The target is the macro domain-containing protein from Mukerjeevirus, or possibly one domain of it.

Target sequence: MIVDYVNGDLVTMLHNAQYSKTSPMVMVHGCNCQKTMGAGIARQLANFCPAIENADNRMPTPILGTYSVYNCPQFTVINMYTQAKTSRNTRQVNYAAVGKGFMTVNDIWQGHIIYIPRIGAGLGLGNWEWIEAIINDATPDVDIVVVDFAKGIDPRL

Starting binder, a minibinder: MSDSLLSLLSRSSVFSKFSKKEREEILKFAKKDGDDSILWFLEKLNEYKDNPKQVLTYLNILIEVLENEGQEDLVKILKKVVKKI

Folding the sequences together gives this model.
């Protein structure tokens, strides 16, 4: 379940995880099924580590509620397919896809701390109160920390 | 698989708060749902059938989803059930 809200920069946190000798960092972000990392945290992740985008590109037909994974010894980035397409003027986040995706995350990453942005609430135009309720219901066995953007800040330090 | 699952859900204590006609309308729409979102919400309502707070949470989310899809008749049906809880 969501256990904390912190101010930080997920890309800075991933960069710093490369130098950690403790548990690897795990994060989730929302992706569209058209496989475009064109804006927001997704573009920042692709610029930081192109292999994250390559994991998305290797999905021939992304399905709502599934994900692609980039994994290395220092961190794991989960590209969760939470919307079918992009639009600026209608809600694009699929609430059921968020629920299905996080249920699988709960089963695979039990005992991990998982870092997320406010998935589906920004450009996806979703209601964060509903998304939070769905995530909390789907994830009884993992600790989730929501990271609200603060440039260059690592809240773990 | 969807017909078998929808039949199971129609026997739940939460789904029994709908009239037979209302249940048929909801199930007909869930069968047409291309991304299985409605089916997923029906599964959640059945899972939490003995938890009124969680039932209300998922009913309110489903109402928002259906309102955004222009499904006014289904929204009216769901709002009637919310009043019964």
């Amino acid at each position: 379940m969501i256990v904390d809200y912190v101010n930080g920069d997920l890309v800075t946190m991933l960069h710093n995880a490369q130098y950690s000798k403790t548990s690897p960092m795990v994060m989730v972000h929302g992706c569209n099924c058209q496989k475009t990392m064109g804006a927001g945290i997704a573009r920042q992740l692709a610029n930081f580590c192109p292999a994250i985008e390559n994991a998305d590109n290797r999905m021939p037909t992304p399905i709502l509620g599934t994900y692609s994974v980039y994994n290395c010894p220092q961190f794991t980035v989960i590209n969760m397919y939470t919307q079918a397409k992009t639009s600026r003027n209608t809600r694009q986040v699929n609430y059921a896809a968020v629920g299905k995706g996080f249920m699988t995350v709960n089963d695979i990453w039990q005992g991990h701390i998982i870092y997320i942005p406010r998935i589906g609430a920004g450009l996806g135009l979703g209601n964060w109160e509903w998304i939070e309720a769905i995530i909390n219901d789907a994830t009884p066995d993992v600790d989730i920390v929501v990271v609200d953007f603060a440039k260059g800040i690592d809240p773990r330090l | 698989m969807s017909d078998s699952l929808l039949s199971l859900l129609s026997r739940s204590s939460v789904f029994s708060k709908f009239s037979k006609k209302e249940r048929e309308e909801i199930l007909k729409f869930a069968k047409k749902d291309g991304d299985d979102s409605i089916l997923w919400f029906l599964e959640k309502l059945n899972e939490y059938k003995d938890n009124p707070k969680q039932v209300l949470t998922y009913l309110n989310i489903l109402i928002e989803v259906l309102e955004n899809e222009g499904q006014e008749d289904l929204v009216k049906i769901l709002k009637k059930v919310v009043k019964k809880i």

All structures here, and every reported gain, loss or absence of change, are computational estimates, not measurements.

The first round combines Y58V + I61Y, both on the binder's fifth helix. The double mutant is much less likely to bind, by the model, so the starting design remains the current lead. In that lead, Tyr58 hydrogen-bonds to and packs against target Asp137, while Ile61 packs on target Tyr95, Trp130 and Ile134. With both changed, the model no longer settles on a docked arrangement. Valine cannot make the tyrosine's hydrogen bond, and tyrosine may be too bulky for the isoleucine's place, but the pair is not separated.

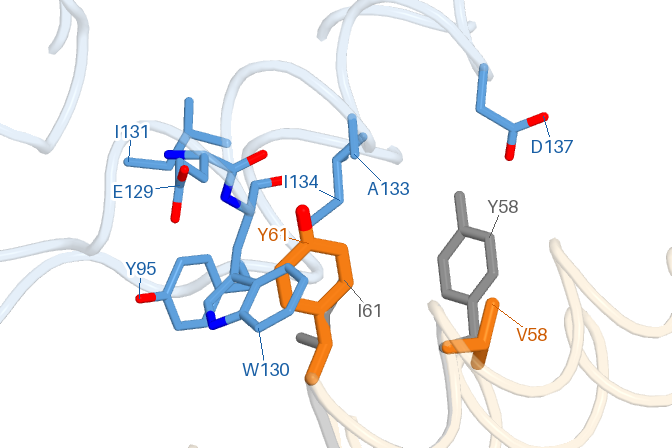
Close-up of Y58V + I61Y laid onto the earlier design's pose, with the old side chains in gray, the new ones in orange and target residues, including Tyr95, Trp130, Ile134 and Asp137, in blue. Only one of the repeated predictions is pictured each time, with dashes for its possible hydrogen bonds; the text follows the consensus of the predictions, so the two can differ.

The next round tests S37L + Y48Q on the fourth helix. By the model, this version too is much less likely to bind, and it is set aside. Binder Ser37 hydrogen-bonds to target Asn94, and binder Tyr48 both hydrogen-bonds to and packs on target Asp137. No reliable docked arrangement emerges for the mutant. Leucine offers nonpolar bulk where a small polar group meets a polar asparagine, a plausible part of the problem, though Y48Q may contribute as much.

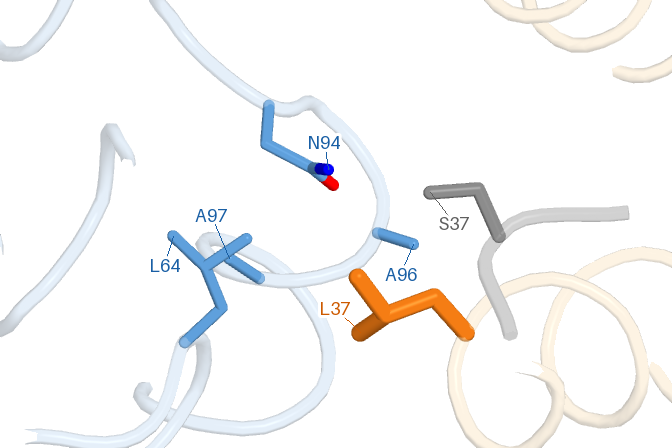
Close-up of S37L, with target residues Leu64, Asn94, Ala96 and Ala97 drawn.

D35E + S37D lengthens an acidic side chain in the loop before helix four and puts a new acid on the helix itself. The model finds it about as likely to bind as the current lead, which stays in place. Asp35 and Ser37 each hydrogen-bond to target Asn94 in the lead; Glu35 has no lasting contact, and Asp37 only grazes Asn94 and Ala96. Binder Phe41 now packs on target Tyr95, which may offset the loss.

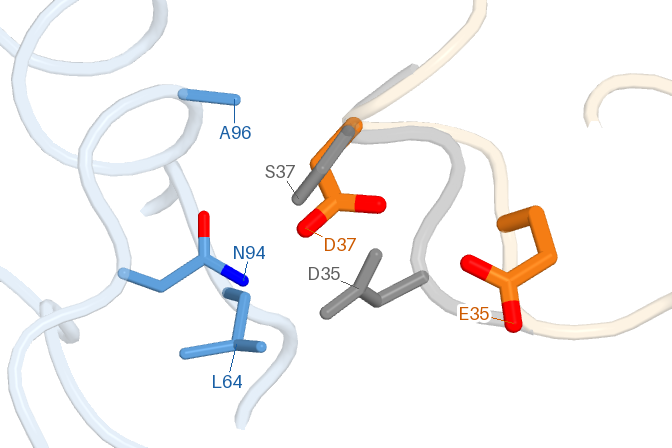
Close-up of D35E + S37D, with target residues Leu64, Asn94 and Ala96 drawn.

On helix five, I61V + N68Y trims one side chain and enlarges another. The likelihood of binding is essentially unchanged, by the model, and neither mutation is kept. Val61 still packs on target Tyr95, Trp130 and Ile134, so a slightly smaller branched side chain appears to suit this nonpolar surface. Asn68 makes only a marginal contact with target Arg91; Tyr68 packs on target Thr90 instead. Phe41 also gains a contact with Tyr95.

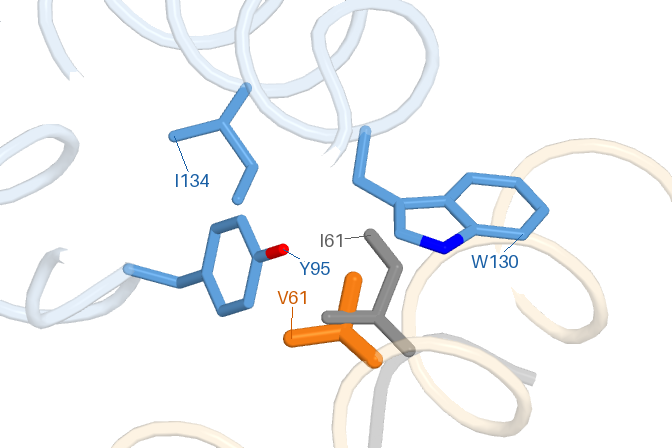
Close-up of I61V, with target residues Tyr95, Trp130 and Ile134 drawn.

I61Y returns in the following round, now as I61Y + E64F. This pair is much less likely to bind, by the model, and the current lead stands. Ile61 has the packing described above, and binder Glu64, one turn along helix five, hydrogen-bonds to target Tyr95 and Trp130. Again the model gives no dependable docked arrangement. Two large aromatic rings may crowd this region, and phenylalanine cannot replace the glutamate's hydrogen bonds; which change matters more is unresolved.

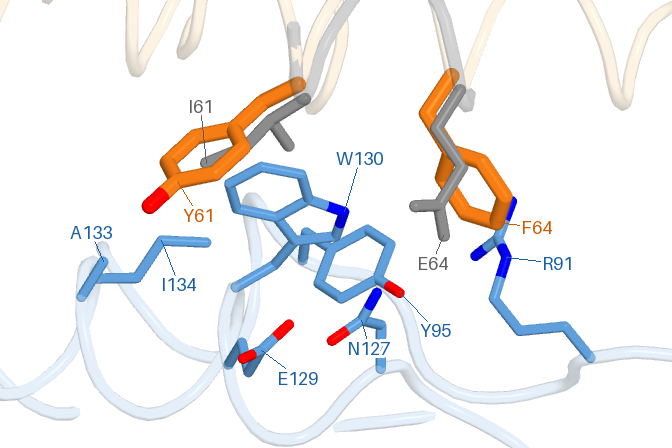
Close-up of I61Y + E64F laid onto the earlier design's pose, with target residues including Arg91, Tyr95, Trp130 and Ile134 drawn.

D36L + Y58R changes a loop residue and the tyrosine facing target Asp137. By the model, the result is neither more nor less likely to bind, and the lead is retained. Asp36 only brushes target Lys100, and Leu36 has no lasting contact. Arg58 replaces the tyrosine's hydrogen bond with a salt bridge to Asp137, as opposite charges would allow. The binder also shifts: Trp40 moves from target Ala96 and Lys100 toward Met103, Asp137 and Ala138, and Ser37 loses Asn94.

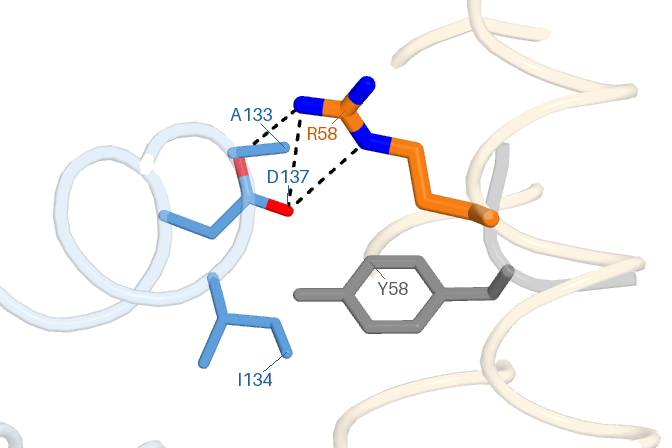
Close-up of Y58R, with target residues Ala133, Ile134 and Asp137 drawn.

With I61V + E64Y, the valine is tried beside a new aromatic residue. The prediction is again level with the current lead, which does not change. Val61 keeps target Tyr95 and Trp130 but loses Ile134, a contact that binder Tyr58 picks up. Tyr64 packs on target Gln92, Tyr95 and Trp130 and hydrogen-bonds to Gln92. An aromatic, polar side chain can evidently replace the glutamate's contacts here, at least in the modelled structure.

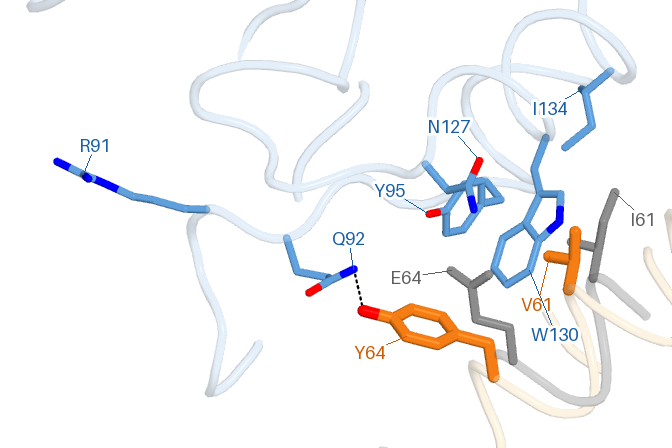
Close-up of I61V + E64Y, with target residues including Gln92, Tyr95, Trp130 and Ile134 drawn.

W40F + I61L alters two nonpolar contact residues, one on each of helices four and five. The mutant is less likely to bind, by the model, and is not adopted. In the lead, Trp40 packs on target Ala96, Gly99, Lys100 and Ile134; Phe40 loses Ile134. Leu61 keeps Trp130 and Ile134 but loses Tyr95. Phenylalanine's smaller ring may cover less of the surface, although the leucine could share the blame.

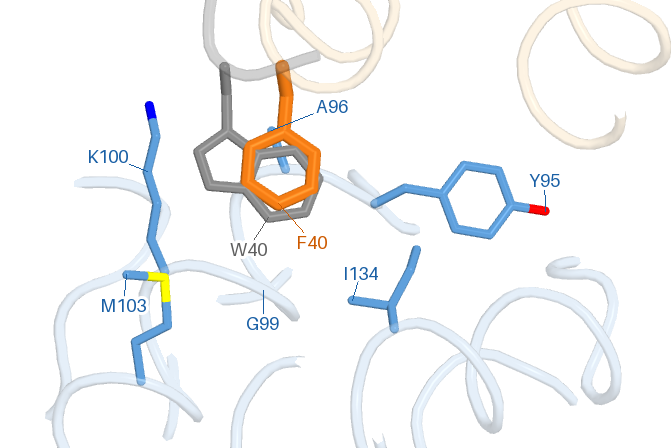
Close-up of W40F, with target residues Ala96, Gly99, Lys100, Met103 and Ile134 among those drawn.

K44R + N68E exchanges one basic residue for another on helix four and introduces an acid on helix five. This design is more likely to bind, by the model, and becomes the current lead with both mutations. Arg44 keeps the salt bridge that Lys44 makes with target Asp137 and adds packing on Met103. Glu68 forms a salt bridge with target Arg91, where Asn68 has only a glancing contact. The added charge pairing may help, but the two mutations are not tested apart. Binder Gln54 also gains a hydrogen bond to the backbone of target Ala133.

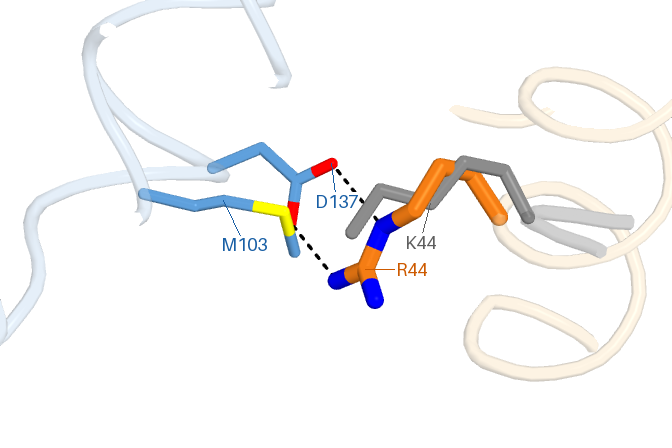
Close-up of K44R, with target residues Met103 and Asp137 drawn.

Against this new lead, D36S + E64N removes two acidic side chains. The model sees no real difference in how likely it is to bind, so Asp36 and Glu64 stay. Ser36, like Asp36, scarcely contacts target Lys100. Glu64 now forms a salt bridge with target Arg91 and packs on Trp130; Asn64 keeps only the packing. With Glu68 also facing Arg91, the charge at 64 may be partly redundant.

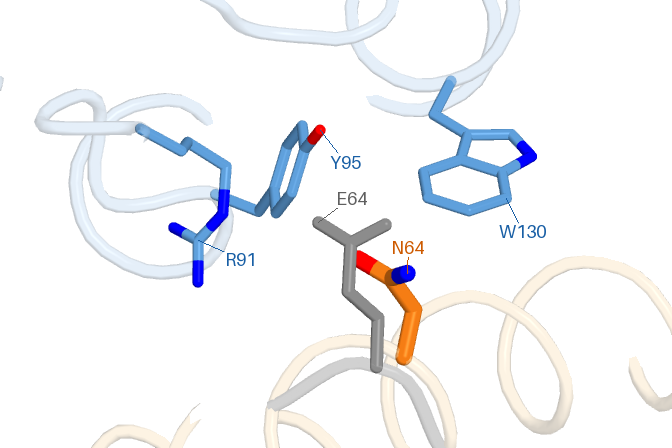
Close-up of E64N, with target residues Arg91, Tyr95 and Trp130 drawn.

I61L + E64K keeps position 61 nonpolar but reverses the charge at 64. It is much less likely to bind, by the model, and the lead is unchanged. Leu61 retains only target Trp130, losing Tyr95 and Ile134. Lys64 still packs on Trp130 but cannot form the salt bridge with Arg91, and like charges there are probably unfavorable. Contacts from Phe41 and Gln54 disappear as well, so the loss cannot be assigned to one mutation.

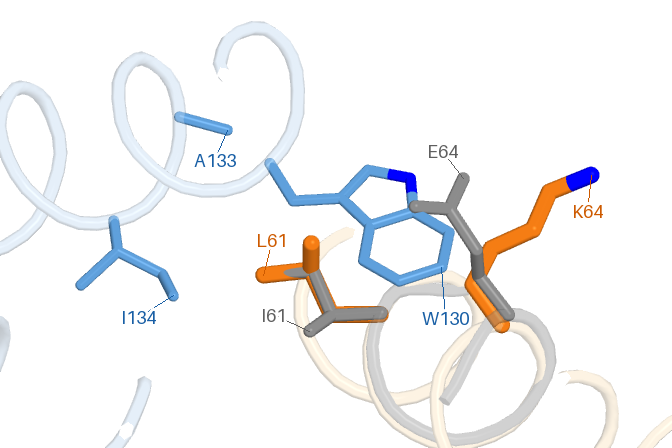
Close-up of I61L + E64K, with the old binder laid onto the new pose and target residues Trp130, Ala133 and Ile134 drawn.

S37N + Q54L makes one polar swap and one polar-to-nonpolar swap. Likelihood of binding holds steady, by the model, and the lead carries on without them. Asn37 packs on target Ala96 but gives up the hydrogen bond to Asn94, and Asp35 loses its own bond there. Leu54 trades the hydrogen bond to the Ala133 backbone for packing on Ala133 and Asp137. A new salt bridge from binder Asp36 to target Lys100 may compensate in part.

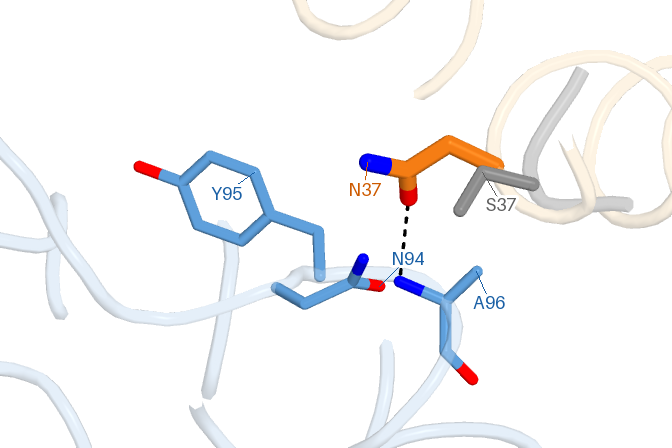
Close-up of S37N, with target residues Asn94, Tyr95 and Ala96 drawn.

F41W + E68I enlarges an aromatic residue on helix four and removes the recently added acid on helix five. By the model, the variant is much less likely to bind, and both original residues remain. Phe41 packs on target Tyr95 and Ala96, while Glu68 pairs with Arg91. No trustworthy docked arrangement is found for the mutant. Isoleucine cannot form that salt bridge, and tryptophan may be too large, but the test leaves the two effects entangled.

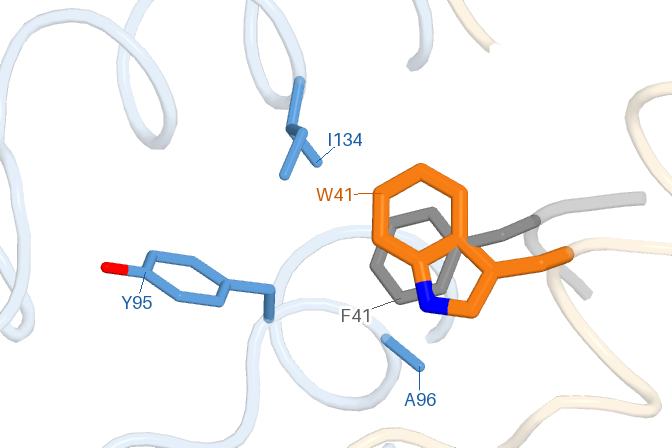
Close-up of F41W, with target residues Tyr95, Ala96 and Ile134 drawn.

Y58F + E64G strips a hydroxyl from one helix-five residue and the whole side chain from another. The outcome is a near tie with the current lead, by the model, and neither mutation is taken up. Phe58 still packs on target Ile134 and Asp137 but loses the hydrogen bond to Asp137. Gly64 hardly reaches Trp130 and cannot pair with Arg91, a role that binder Glu69 takes over. The retained ring packing may explain why losing the hydroxyl is tolerated.

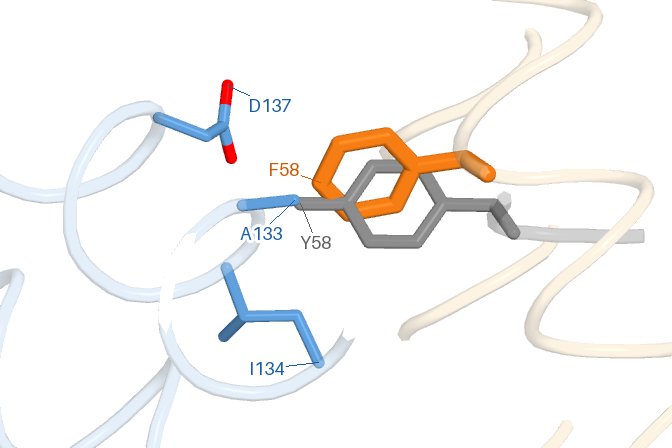
Close-up of Y58F, with target residues Ala133, Ile134 and Asp137 drawn.

R44N + T57I takes the positive charge from helix four and adds a nonpolar side chain on helix five. This mutant is much less likely to bind, by the model, and is dropped. Arg44 packs on target Met103 and pairs with Asp137; Asn44 has no stable contact. Ile57 keeps the threonine's packing on Trp130 and adds Ala133. Loss of charge opposite Asp137 is the likelier culprit, though T57I is never tested alone.

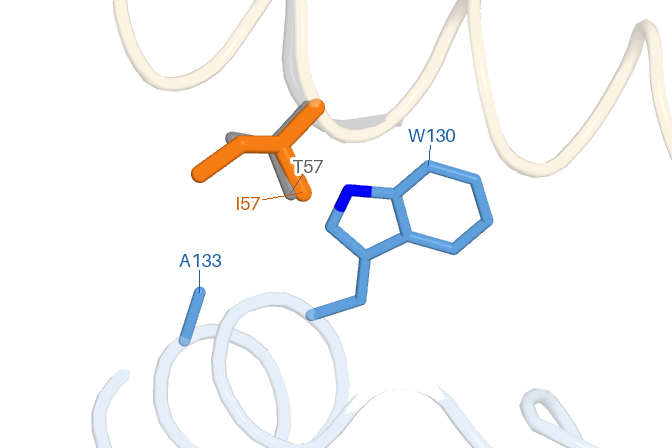
Close-up of T57I, with target residues Trp130 and Ala133 drawn.

I38L + F41Y makes two modest changes on helix four. The pair is more likely to bind, by the model, and both mutations enter the current lead. Residue 38 has no lasting target contact before or after. Tyr41 keeps packing on target Ala96 but not Tyr95. Trp40 gains Ile134 and loses Met103, Gln54 gains a hydrogen bond to Asp137, and the Ser37 bond to Asn94 and the Arg44 salt bridge to Asp137 are lost. These mixed changes do not clearly explain the gain.

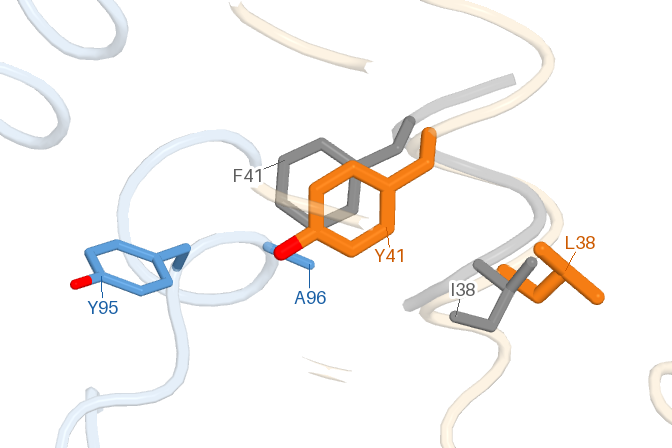
Close-up of I38L + F41Y, with target residues Tyr95 and Ala96 drawn.

V14F + E64N pairs a helix-two mutation with a second trial of asparagine at 64. By the model, the combination is more likely to bind, and it becomes the current lead. Residue 14 does not touch the target in either form, so any effect there would be indirect. Glu64 no longer pairs with Arg91 in the preceding lead, and Asn64 keeps its packing on Trp130. Ser37 regains its hydrogen bond to Asn94, while Tyr41 loses Ala96. The contacts give no firm reason for the improvement.

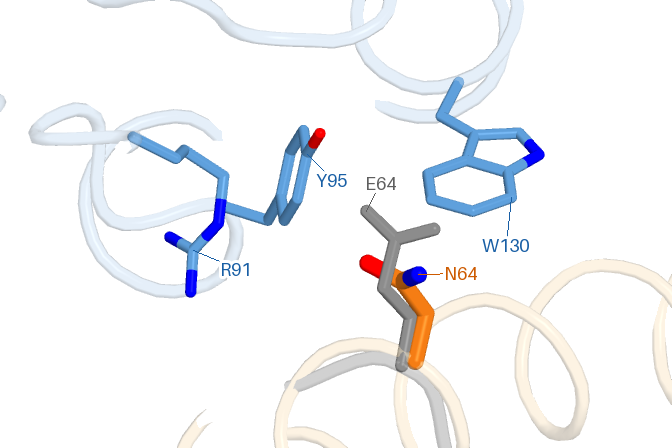
Close-up of E64N, with target residues Arg91, Tyr95 and Trp130 drawn.

S37N + W40F revisits two helix-four positions. The double mutant is less likely to bind, by the model, and the lead keeps Ser37 and Trp40. Asn37 retains the hydrogen bond to target Asn94 and adds packing on Ala96. Phe40 still packs on Ala96, Gly99 and Lys100 but again loses Ile134. Asp35 also loses its hydrogen bonds to Asn94 and Lys100. The smaller ring is a reasonable suspect, not a proven one.

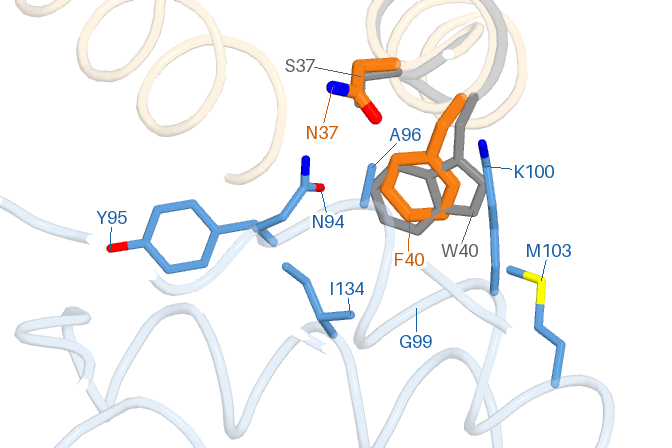
Close-up of S37N + W40F, with target residues Asn94, Ala96, Gly99, Lys100 and Ile134 among those drawn.

The best design overall carries V14F + I38L + F41Y + K44R + E64N + N68E and is much more likely to bind than the starting design, by the model.

Final binder: MSDSLLSLLSRSSFFSKFSKKEREEILKFAKKDGDDSLLWYLERLNEYKDNPKQVLTYLNILINVLEEEGQEDLVKILKKVVKKI

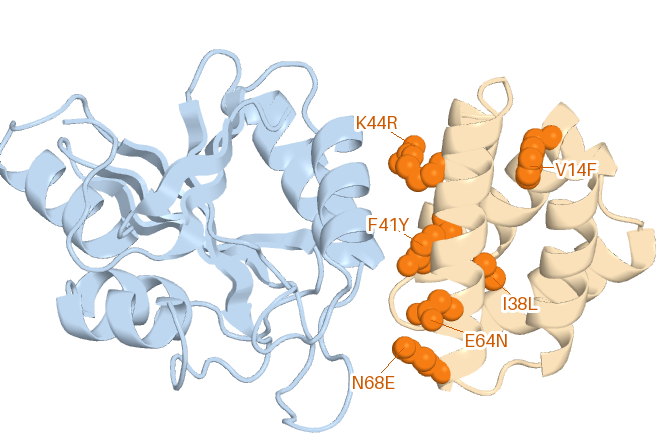
The whole final complex, with the target in pale blue, the binder in pale orange and the side chains that differ from the start as orange spheres.

For this target, the predictions favor a nonpolar core on two binder helices, bordered by polar and charged contacts. Position 40 favors tryptophan: phenylalanine appears in two weaker combinations and loses target Ile134 in both. Position 61 favors a branched aliphatic residue. Isoleucine is kept and valine is tolerated, whereas tyrosine and leucine occur only in combinations that fare worse.

Around that core, position 58 needs a side chain that reaches Asp137; tyrosine, phenylalanine and arginine all hold up, while valine appears only in a failed pair. At 44, a positive charge near Asp137 and Met103 looks preferable to asparagine. At 68, glutamate suits target Arg91. Position 64 is permissive, accepting asparagine, tyrosine or glycine, but lysine beside Arg91 is a poor prospect. At 37, a small polar residue is the safer choice, and at 41 tyrosine seems preferable to tryptophan. Because every round changes two residues, these remain leanings rather than isolated effects. The main things to avoid are extra bulk at 61, a smaller ring at 40 and the loss of well-placed charge near Asp137 and Arg91.